# Design review: a minibinder against fungal HNT1

## The sequences and the site

Target, the fungal adenosine 5'-monophosphoramidase HNT1: MASHNTDANCIFCKIIKGDIPSFKLIETDAVYSFLDIGPLSKGHALVIPKYHAPKLHDVPDEHLGEILATLKKIAVAQGVENYNILQNNGKIAHQVVDHVHFHMIPKPSDTDKEGLVIGWPAQQANMDELKKYWEEVKGKL

Starting design, a 66-residue minibinder: SKGFFLGRSPAEQARRADNLYQYFLSVFQEKNAMGGGKTEAQVRALARRLSEEMVAFFIREDRAAQ

The predicted pose of the binder on its target:
Amino acid sequence: MASHNTDANCIFCKIIKGDIPSFKLIETDAVYSFLDIGPLSKGHALVIPKYHAPKLHDVPDEHLGEILATLKKIAVAQGVENYNILQNNGKIAHQVVDHVHFHMIPKPSDTDKEGLVIGWPAQQANMDELKKYWEEVKGKL
Amino acid sequence: SKGFFLGRSPAEQARRADNLYQYFLSVFQEKNAMGGGKTEAQVRALARRLSEEMVAFFIREDRAAQ
Repeated sequence: MASHNTDANCIFCKIIKGDIPSFKLIETDAVYSFLDIGPLSKGHALVIPKYHAPKLHDVPDEHLGEILATLKKIAVAQGVENYNILQNNGKIAHQVVDHVHFHMIPKPSDTDKEGLVIGWPAQQANMDELKKYWEEVKGKL
Repeated sequence: SKGFFLGRSPAEQARRADNLYQYFLSVFQEKNAMGGGKTEAQVRALARRLSEEMVAFFIREDRAAQ
């Protein structure tokens, strides 16, 4: 039986425990999911581990195994054709709640009026630097 | 029987209302950080208004369940 780390001051821990009401979707022993109350588009949902940790790399692997399958079930149940899966780690990556949460965000049209709006200022790679970094990263895996 | 608000002490009602305010505040602070264009004062005012609407919603739900 996996133990769940919790934080009494965390709003998502309060939601899981029932101290804050939510529009619950799928719940398992490890996962809680619910509708976002400030949705970017109709059907915007959150899937979170019950295990409290601020960043993805702080969550033990056994608490992550059902997350993607749960996100998929919710998207399929809603009949969403186009959507984003988003998980932010850290303040400059736009995380405010310090409990790992995955967004499923429907993209119903190609406008900026609904869904996720992304700006990706791609950089041009230097191939020698890229190869060096690739070798360094592989050595740490 | 106890609903989410009705049948609870005034102190517990206040705590639950504050929990809803903090929830809405966190939600709209996060959306605002991703390019929402609101001041912090505007985000707090929005969170206050929407949390009060949700309190009213749950009071109605509590009454309907009686």

Every structure and binding outcome described here was computed, and none was measured.

The site on the target included a hydrophobic patch formed by I11, I15, I20, P21 and I37, with K14, D19 and F23 nearby. It continued across a loop carrying D36, G38 and L40 to a histidine-rich region comprising H94, Q95, V96, V97, H101 and H103.

The starting binder met this surface mainly through helix 1. Its N19, L20, Y23, F24 and V27 lay along the hydrophobic patch, F28 and K31 faced the D36 loop, and Q29, E30, A33 and M34 faced the histidine-rich region. Binder F4, in a loop, and F58, in helix 2, both rested against target P21. Each round altered the working design, meaning the best one so far, and was judged against it.

## The binder's loop and the face of helix 1

Round 1 tested F4L, which was predicted to be neutral for binding relative to the starting design. In the binder's loop, phenylalanine had touched target D19 and P21, whereas leucine reached only P21. Binder F57 also picked up a contact with target F23. An aromatic ring therefore seemed dispensable at position 4, but the change was not kept.

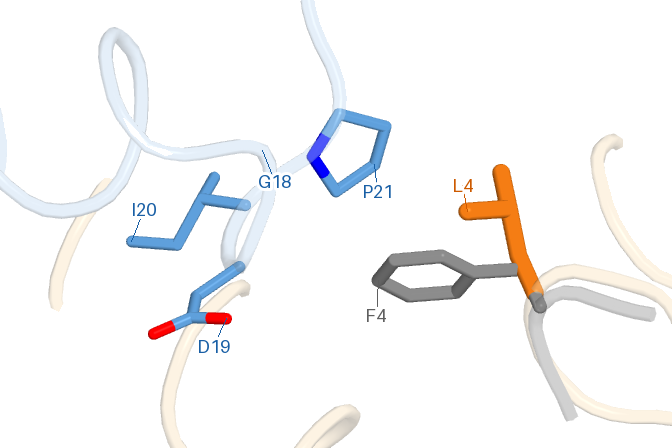
F4L near target G18, D19, I20 and P21, with the old side chain in gray, the new one in orange and target residues in blue. These views use one predicted model apiece and draw its polar contacts as dashes; a bond that most other predictions lack is treated as absent in the text.

In round 2, Y23F+S26W pushed predicted binding downward. On helix 1, phenylalanine at position 23 kept the tyrosine's contacts with target I15, I20 and I37 and added I11 and F34. Tryptophan at 26 lay against target I11, V96 and V97, which serine had only grazed. However, binder E30 lost its hydrogen bond to the target V96 backbone, and binder F4 left target D19. The added bulk may have disturbed E30, or the tyrosine hydroxyl may have mattered. The pair was dropped.

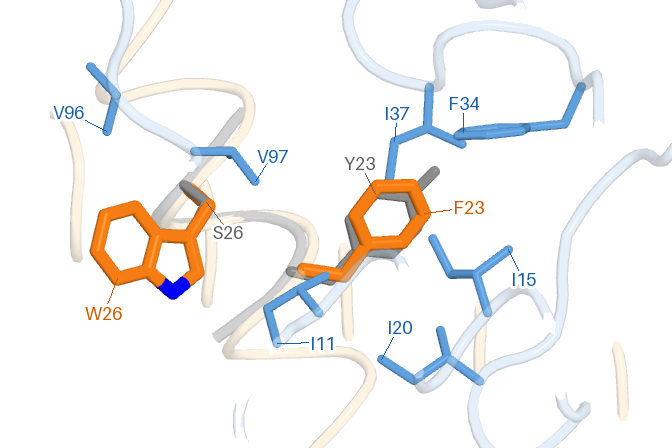
Y23F+S26W with target I11, I15, I20, F34, I37, V96 and V97.

Variant A33N, in round 3, behaved in the model as a binder equivalent to the working design. Position 33 on helix 1 hydrogen-bonded to target H94 through its backbone, so the bond survived the new side chain. Asparagine added some packing against H94, and binder Y23 reached target I11, without a clear benefit. Alanine stayed.

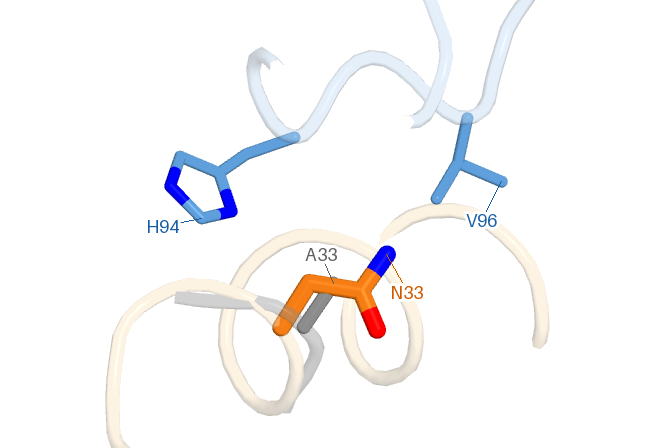
A33N beside target H94 and V96.

Round 4 introduced Q29L+K31I, which was likely, by prediction, to be detrimental to binding. Leucine at 29 touched target V96 as glutamine had. Binder K31 had formed a salt bridge with target D36 and a hydrogen bond to the G38 backbone, while isoleucine offered only nonpolar contact with G38 and L40. Binder E30 also lost its bond to the target V96 backbone. The missing polar interactions were the plausible cost, though neither change was tested alone, and neither was kept.

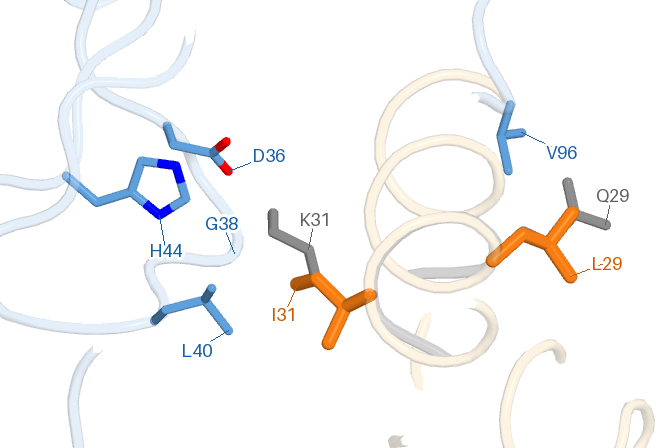
Q29L+K31I with target D36, G38, L40, H44 and V96.

In round 5, S26Q+L50M moved predicted binding upward. Glutamine at 26 was long enough to settle against target I11, where serine had made only glancing contact. Nearby, binder Y23 also reached I11, and binder E30 gained packing with target Q95 and a hydrogen bond to the V97 backbone. Position 50, in helix 2, had no consistent contact with the target before or after. The contacts suggested a better-seated helix 1, but either change could have contributed. Both entered the working design.

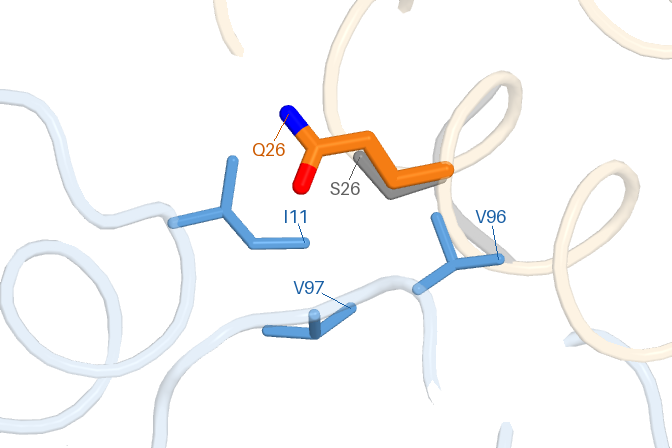
S26Q beside target I11, V96 and V97.

## The hydrophobic patch and the histidine-rich region

Variant Y23L+E30W, in round 6, was modelled as a severely compromised binder. The prediction could not place it reliably on the target, so there were no new contacts to read. Binder Y23 had covered target I11, I15, I20 and I37, and E30 had hydrogen-bonded to target H101 and the backbone of V96 and V97. Leucine offers less surface than tyrosine, and tryptophan cannot accept hydrogen bonds as a carboxylate does, so either loss could have been serious. The pair was rejected.

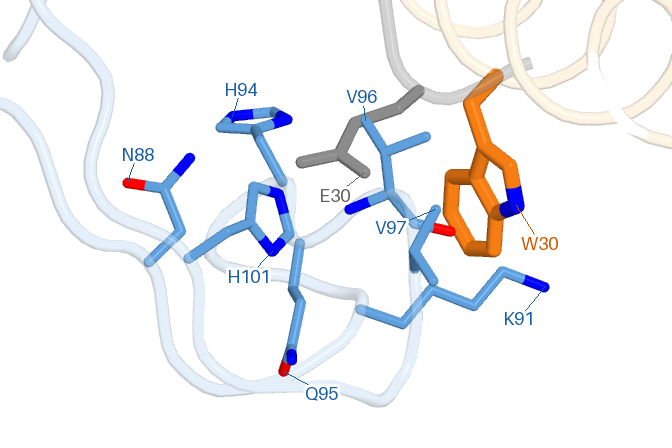
E30W among target N88, K91, H94, Q95, V96, V97 and H101.

Round 7 made the single change V27F, which was predicted to be strongly detrimental to binding. Valine on helix 1 had touched only target I37, while phenylalanine also reached I11, F12, D36, L46 and V97. At the same time, binder Y23 lost target I11, and E30 lost its bond to the target V97 backbone. The ring probably crowded the interface and displaced its neighbours, so that a wider reach came with a poorer fit. Valine was retained.

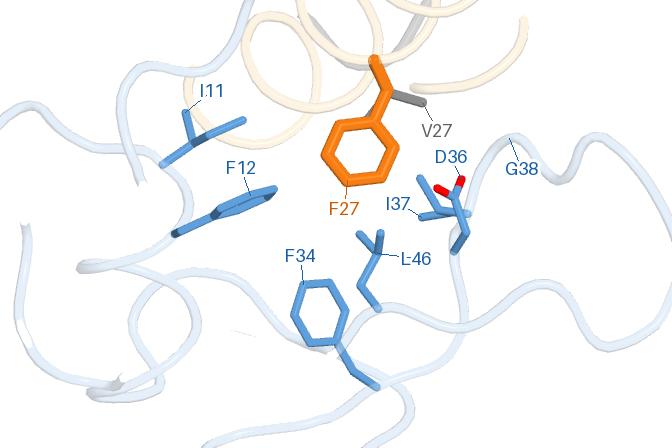
V27F with target I11, F12, F34, D36, I37, G38 and L46.

In round 8, N19W+E30F drove predicted binding sharply downward. No trustworthy bound arrangement emerged. Binder N19 had hydrogen-bonded to target K14 and touched target I20, so this pair replaced hydrogen-bonding residues with large aromatics at separate points on helix 1. The resemblance to round 6 cast suspicion on the loss of E30, without clearing N19W. The working design stood.

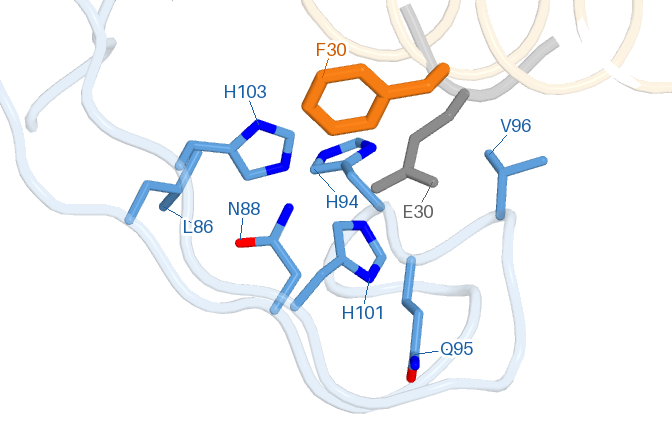
E30F among target L86, N88, H94, Q95, V96, H101 and H103.

## The target's loops around D36 and V96

Variant K31L+A33E, in round 9, behaved computationally as a much weaker binder. Leucine at 31 lay against target G38 and L40 but could supply neither the salt bridge to D36 nor the hydrogen bond to G38. Glutamate at 33 kept the backbone bond to target H94 and added contact with V96, while binder E30 slipped away from target Q95. Removing a positive charge and adding a negative one may have compounded the damage near an acidic target residue. Both changes were discarded.

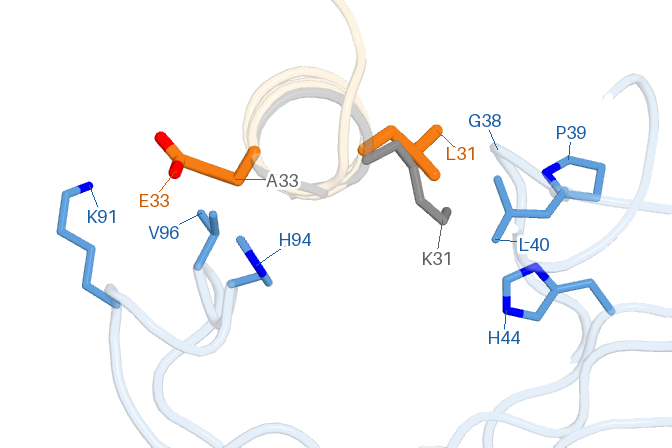
K31L+A33E with target G38, P39, L40, H44, K91, H94 and V96.

Round 10 tried Q26E+K31M, which was expected to harm binding relative to the working design. Glutamate at 26 preserved the contact with target I11, although binder Y23 lost its own. Methionine resembles lysine in length and flexibility, and it still touched target L40, but the links to D36 and G38 disappeared. This suggested that lysine's charged tip mattered beyond its shape, with the caveat that Q26E also altered charge. The pair was not carried forward.

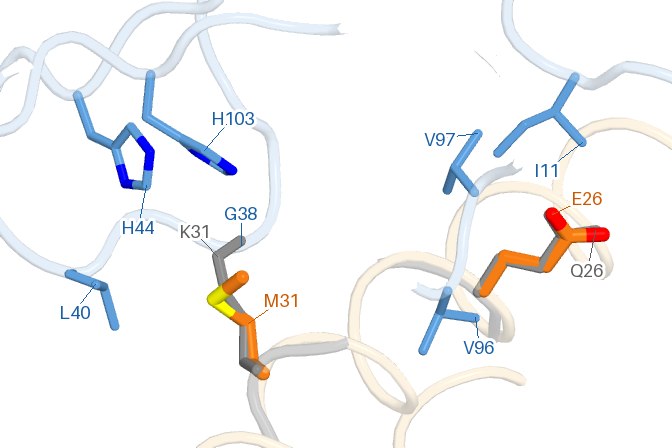
Q26E+K31M with target I11, G38, L40, H44, V96, V97 and H103.

In round 11, L20Y+K31N lowered predicted binding by a wide margin. Tyrosine at binder position 20 kept leucine's contact with target P21 and added target I20. Asparagine at 31 retained the hydrogen bond to the target G38 backbone and the contact with L40, but not the D36 salt bridge. Binder M34 also reached target L86 and L116. A neutral hydrogen-bond donor may have been an inadequate substitute for lysine, although the bulkier tyrosine could have shared the blame. Neither change was adopted.

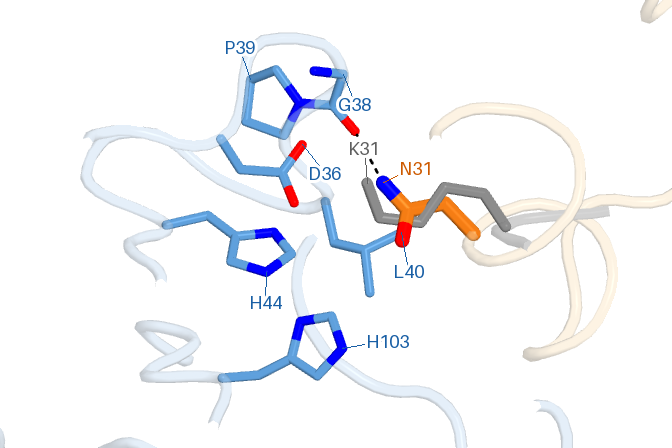
K31N beside target D36, G38, P39, L40, H44 and H103.

Variant E30A+M34I, in round 12, was predicted to be a compromised binder. Alanine at 30 still touched target V96 but gave up all of glutamate's hydrogen bonds, while isoleucine at 34 met target H94 as methionine had. Further along helix 1, binder L20, Q26 and V27 lost their respective contacts with target P21, I11 and I37. Binder R16 gained bonds to target G18 and D19, and Y23 reached target F12. The helix appeared to have shifted, plausibly because E30 no longer held it, and the pair was set aside.

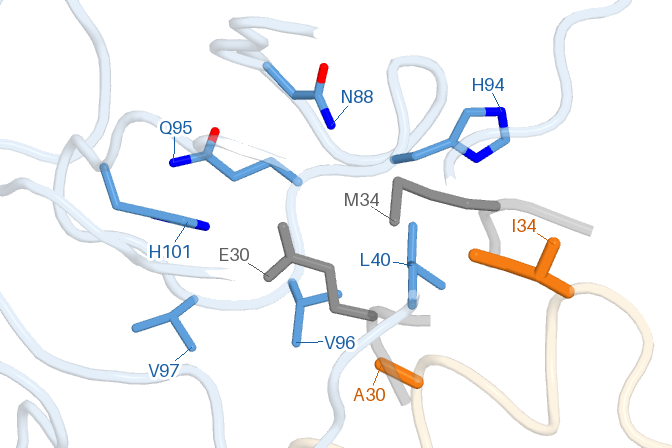
E30A+M34I with target L40, N88, H94, Q95, V96, V97 and H101.

## The surfaces around target I37, H94 and P21

Round 13 tested F24A alone, and it was predicted to be beneficial for binding. Phenylalanine on helix 1 had rested against target I37, which alanine scarcely reached. Binder M54, from helix 2, now made contact with I37 instead. A reasonable inference was that the ring had stood in the way of the second helix, and that removing it allowed a closer fit. F24A joined S26Q+L50M in the working design.

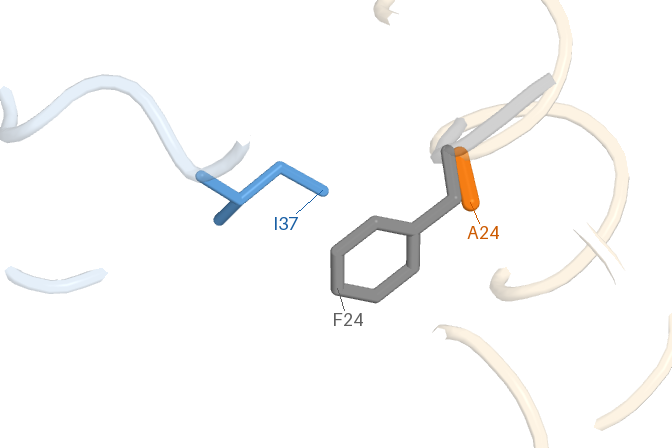
F24A beside target I37.

In round 14, F4Y+A33H left predicted binding essentially where it was. Tyrosine in the binder's loop kept the contact with target P21 and added a hydrogen bond to the D19 backbone. Histidine at 33 kept alanine's interactions and added hydrogen bonds to target H94 and the K91 backbone. Binder E30, however, lost a bond to target H103 that it made in the working design. The gains may have offset that loss, or been worth little in competition with water. The pair was not kept.

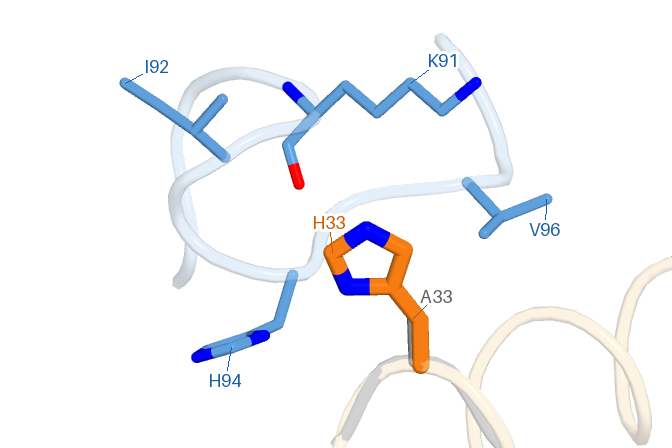
A33H near target K91, I92, H94 and V96.

Variant K31Y+A33N, in round 15, behaved in the model as a badly compromised binder. Tyrosine at 31 hydrogen-bonded to target D36 and spread across G38, L40, H44 and H103, but the salt bridge and the G38 backbone bond were gone. Asparagine at 33 engaged target H94 as alanine had, and binder Q26 moved from target I11 to V96. Because A33N alone had been neutral in an earlier background, K31Y was the likelier cause. Broad packing apparently could not replace lysine's charge and fit, and the variant was rejected.

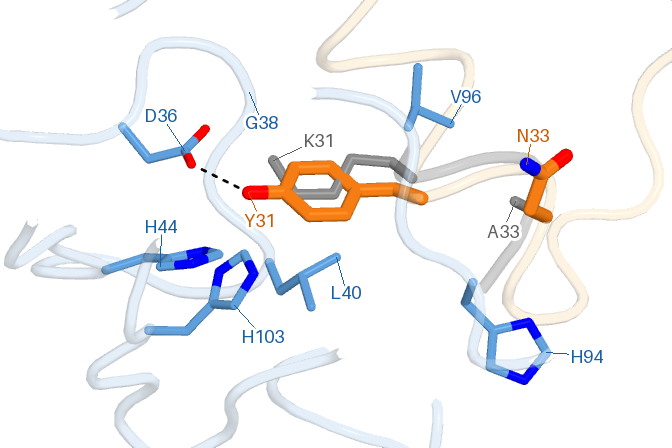
K31Y+A33N with target D36, G38, L40, H44, H94, V96 and H103.

Round 16 combined A24K+F58P, which was computed to be highly detrimental to binding. Lysine at 24, like alanine, only brushed target I37. Proline at 58 had no lasting contact where phenylalanine had met target P21, and elsewhere on helix 2, M54 lost target I37 and F57 lost target F23. Proline lacks the backbone NH that a helix uses for hydrogen bonding, so it may have distorted helix 2. A long, charged residue at 24 could also have obstructed that helix. Both changes were dropped.

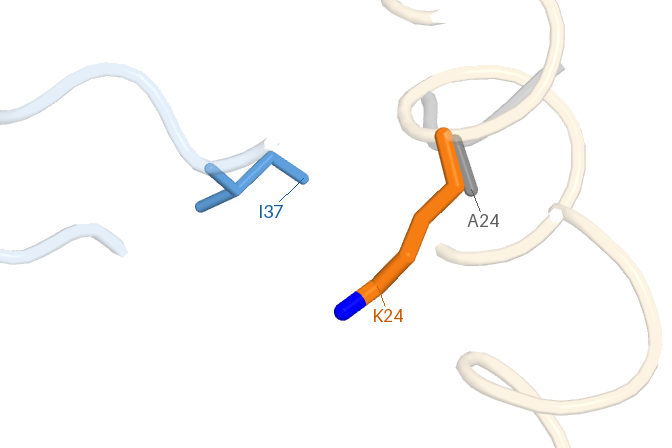
A24K beside target I37.

In round 17, E30D pushed predicted binding steeply downward. Aspartate kept the charge, along with the hydrogen bonds to target H101 and the backbone of V96 and V97, but it lost the bond to H103 and the packing with Q95. The H103 bond had also vanished in round 14 without a net penalty, so its loss hardly explained the size of this drop. The shorter side chain may have held the remaining bonds only with strained geometry. Glutamate stayed.

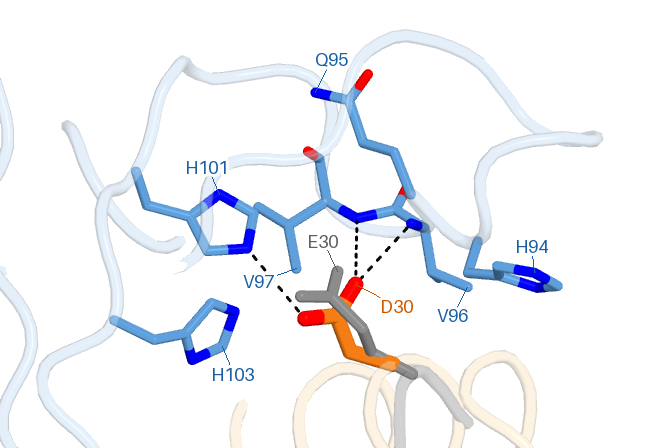
E30D among target H94, Q95, V96, V97, H101 and H103.

Variant L20I+F58T, in round 18, was modelled as an improved binder. Isoleucine at binder position 20 touched target P21 as leucine had, while threonine at 58 kept only a trace of phenylalanine's contact with that proline. The gains appeared elsewhere: binder F4 reached target D19 and I20, and binder R16 formed a salt bridge with D19. Less bulk around P21 may have let the loop and helix 1 settle closer, though the effects of the two changes could not be separated. Both were carried forward.

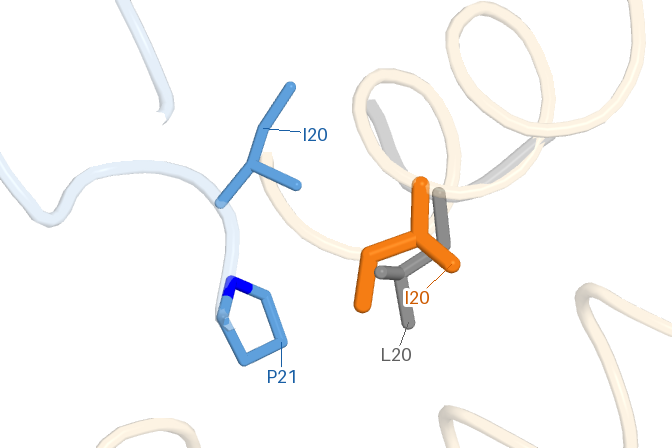
Binder change L20I beside target I20 and P21.

## The whole interface

The best design of the series carried L20I+F24A+S26Q+L50M+F58T. It was predicted to bind far better than the starting design, and its interface was modelled with confidence.

Its sequence: SKGFFLGRSPAEQARRADNIYQYALQVFQEKNAMGGGKTEAQVRALARRMSEEMVAFTIREDRAAQ

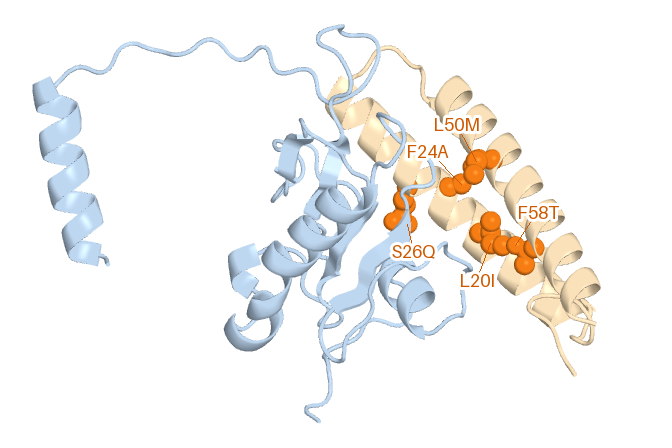
The whole final complex, with the target in pale blue, the binder in pale orange and the side chains that differ from the start as orange spheres.

The predictions favored a binder anchored by neighbouring charged residues on helix 1. Position 30 called for glutamate, whose carboxylate reached target H101, H103 and the backbone of V96 and V97. Even aspartate fared far worse. Position 31 appeared to call for lysine, which paired with target D36, bonded to the G38 backbone and lay against L40. Every variant that replaced it had poorer predicted binding, although each also carried a second change.

Over the hydrophobic patch, the predictions favored close fit over bulk. The best arrangement had tyrosine at binder position 23, alanine at 24, glutamine at 26 and valine at 27, with M50 and M54 of helix 2 meeting target I37 and F57 meeting target F23. Around target P21, isoleucine at 20 and threonine at 58 were favored as a pair, while binder R16 and N19 made polar links to target D19 and K14. Binder positions 4 and 33 tolerated several side chains without a predicted gain.

The predictions argued against shortening or replacing binder E30, removing the charge of K31, or placing a large ring at 27. On the weaker evidence of paired changes, they also discouraged tryptophan at 26, lysine at 24 and proline in helix 2. Extra hydrophobic contact was generally a poor trade when it cost the binder its polar hold on the target's D36 and V96 loops.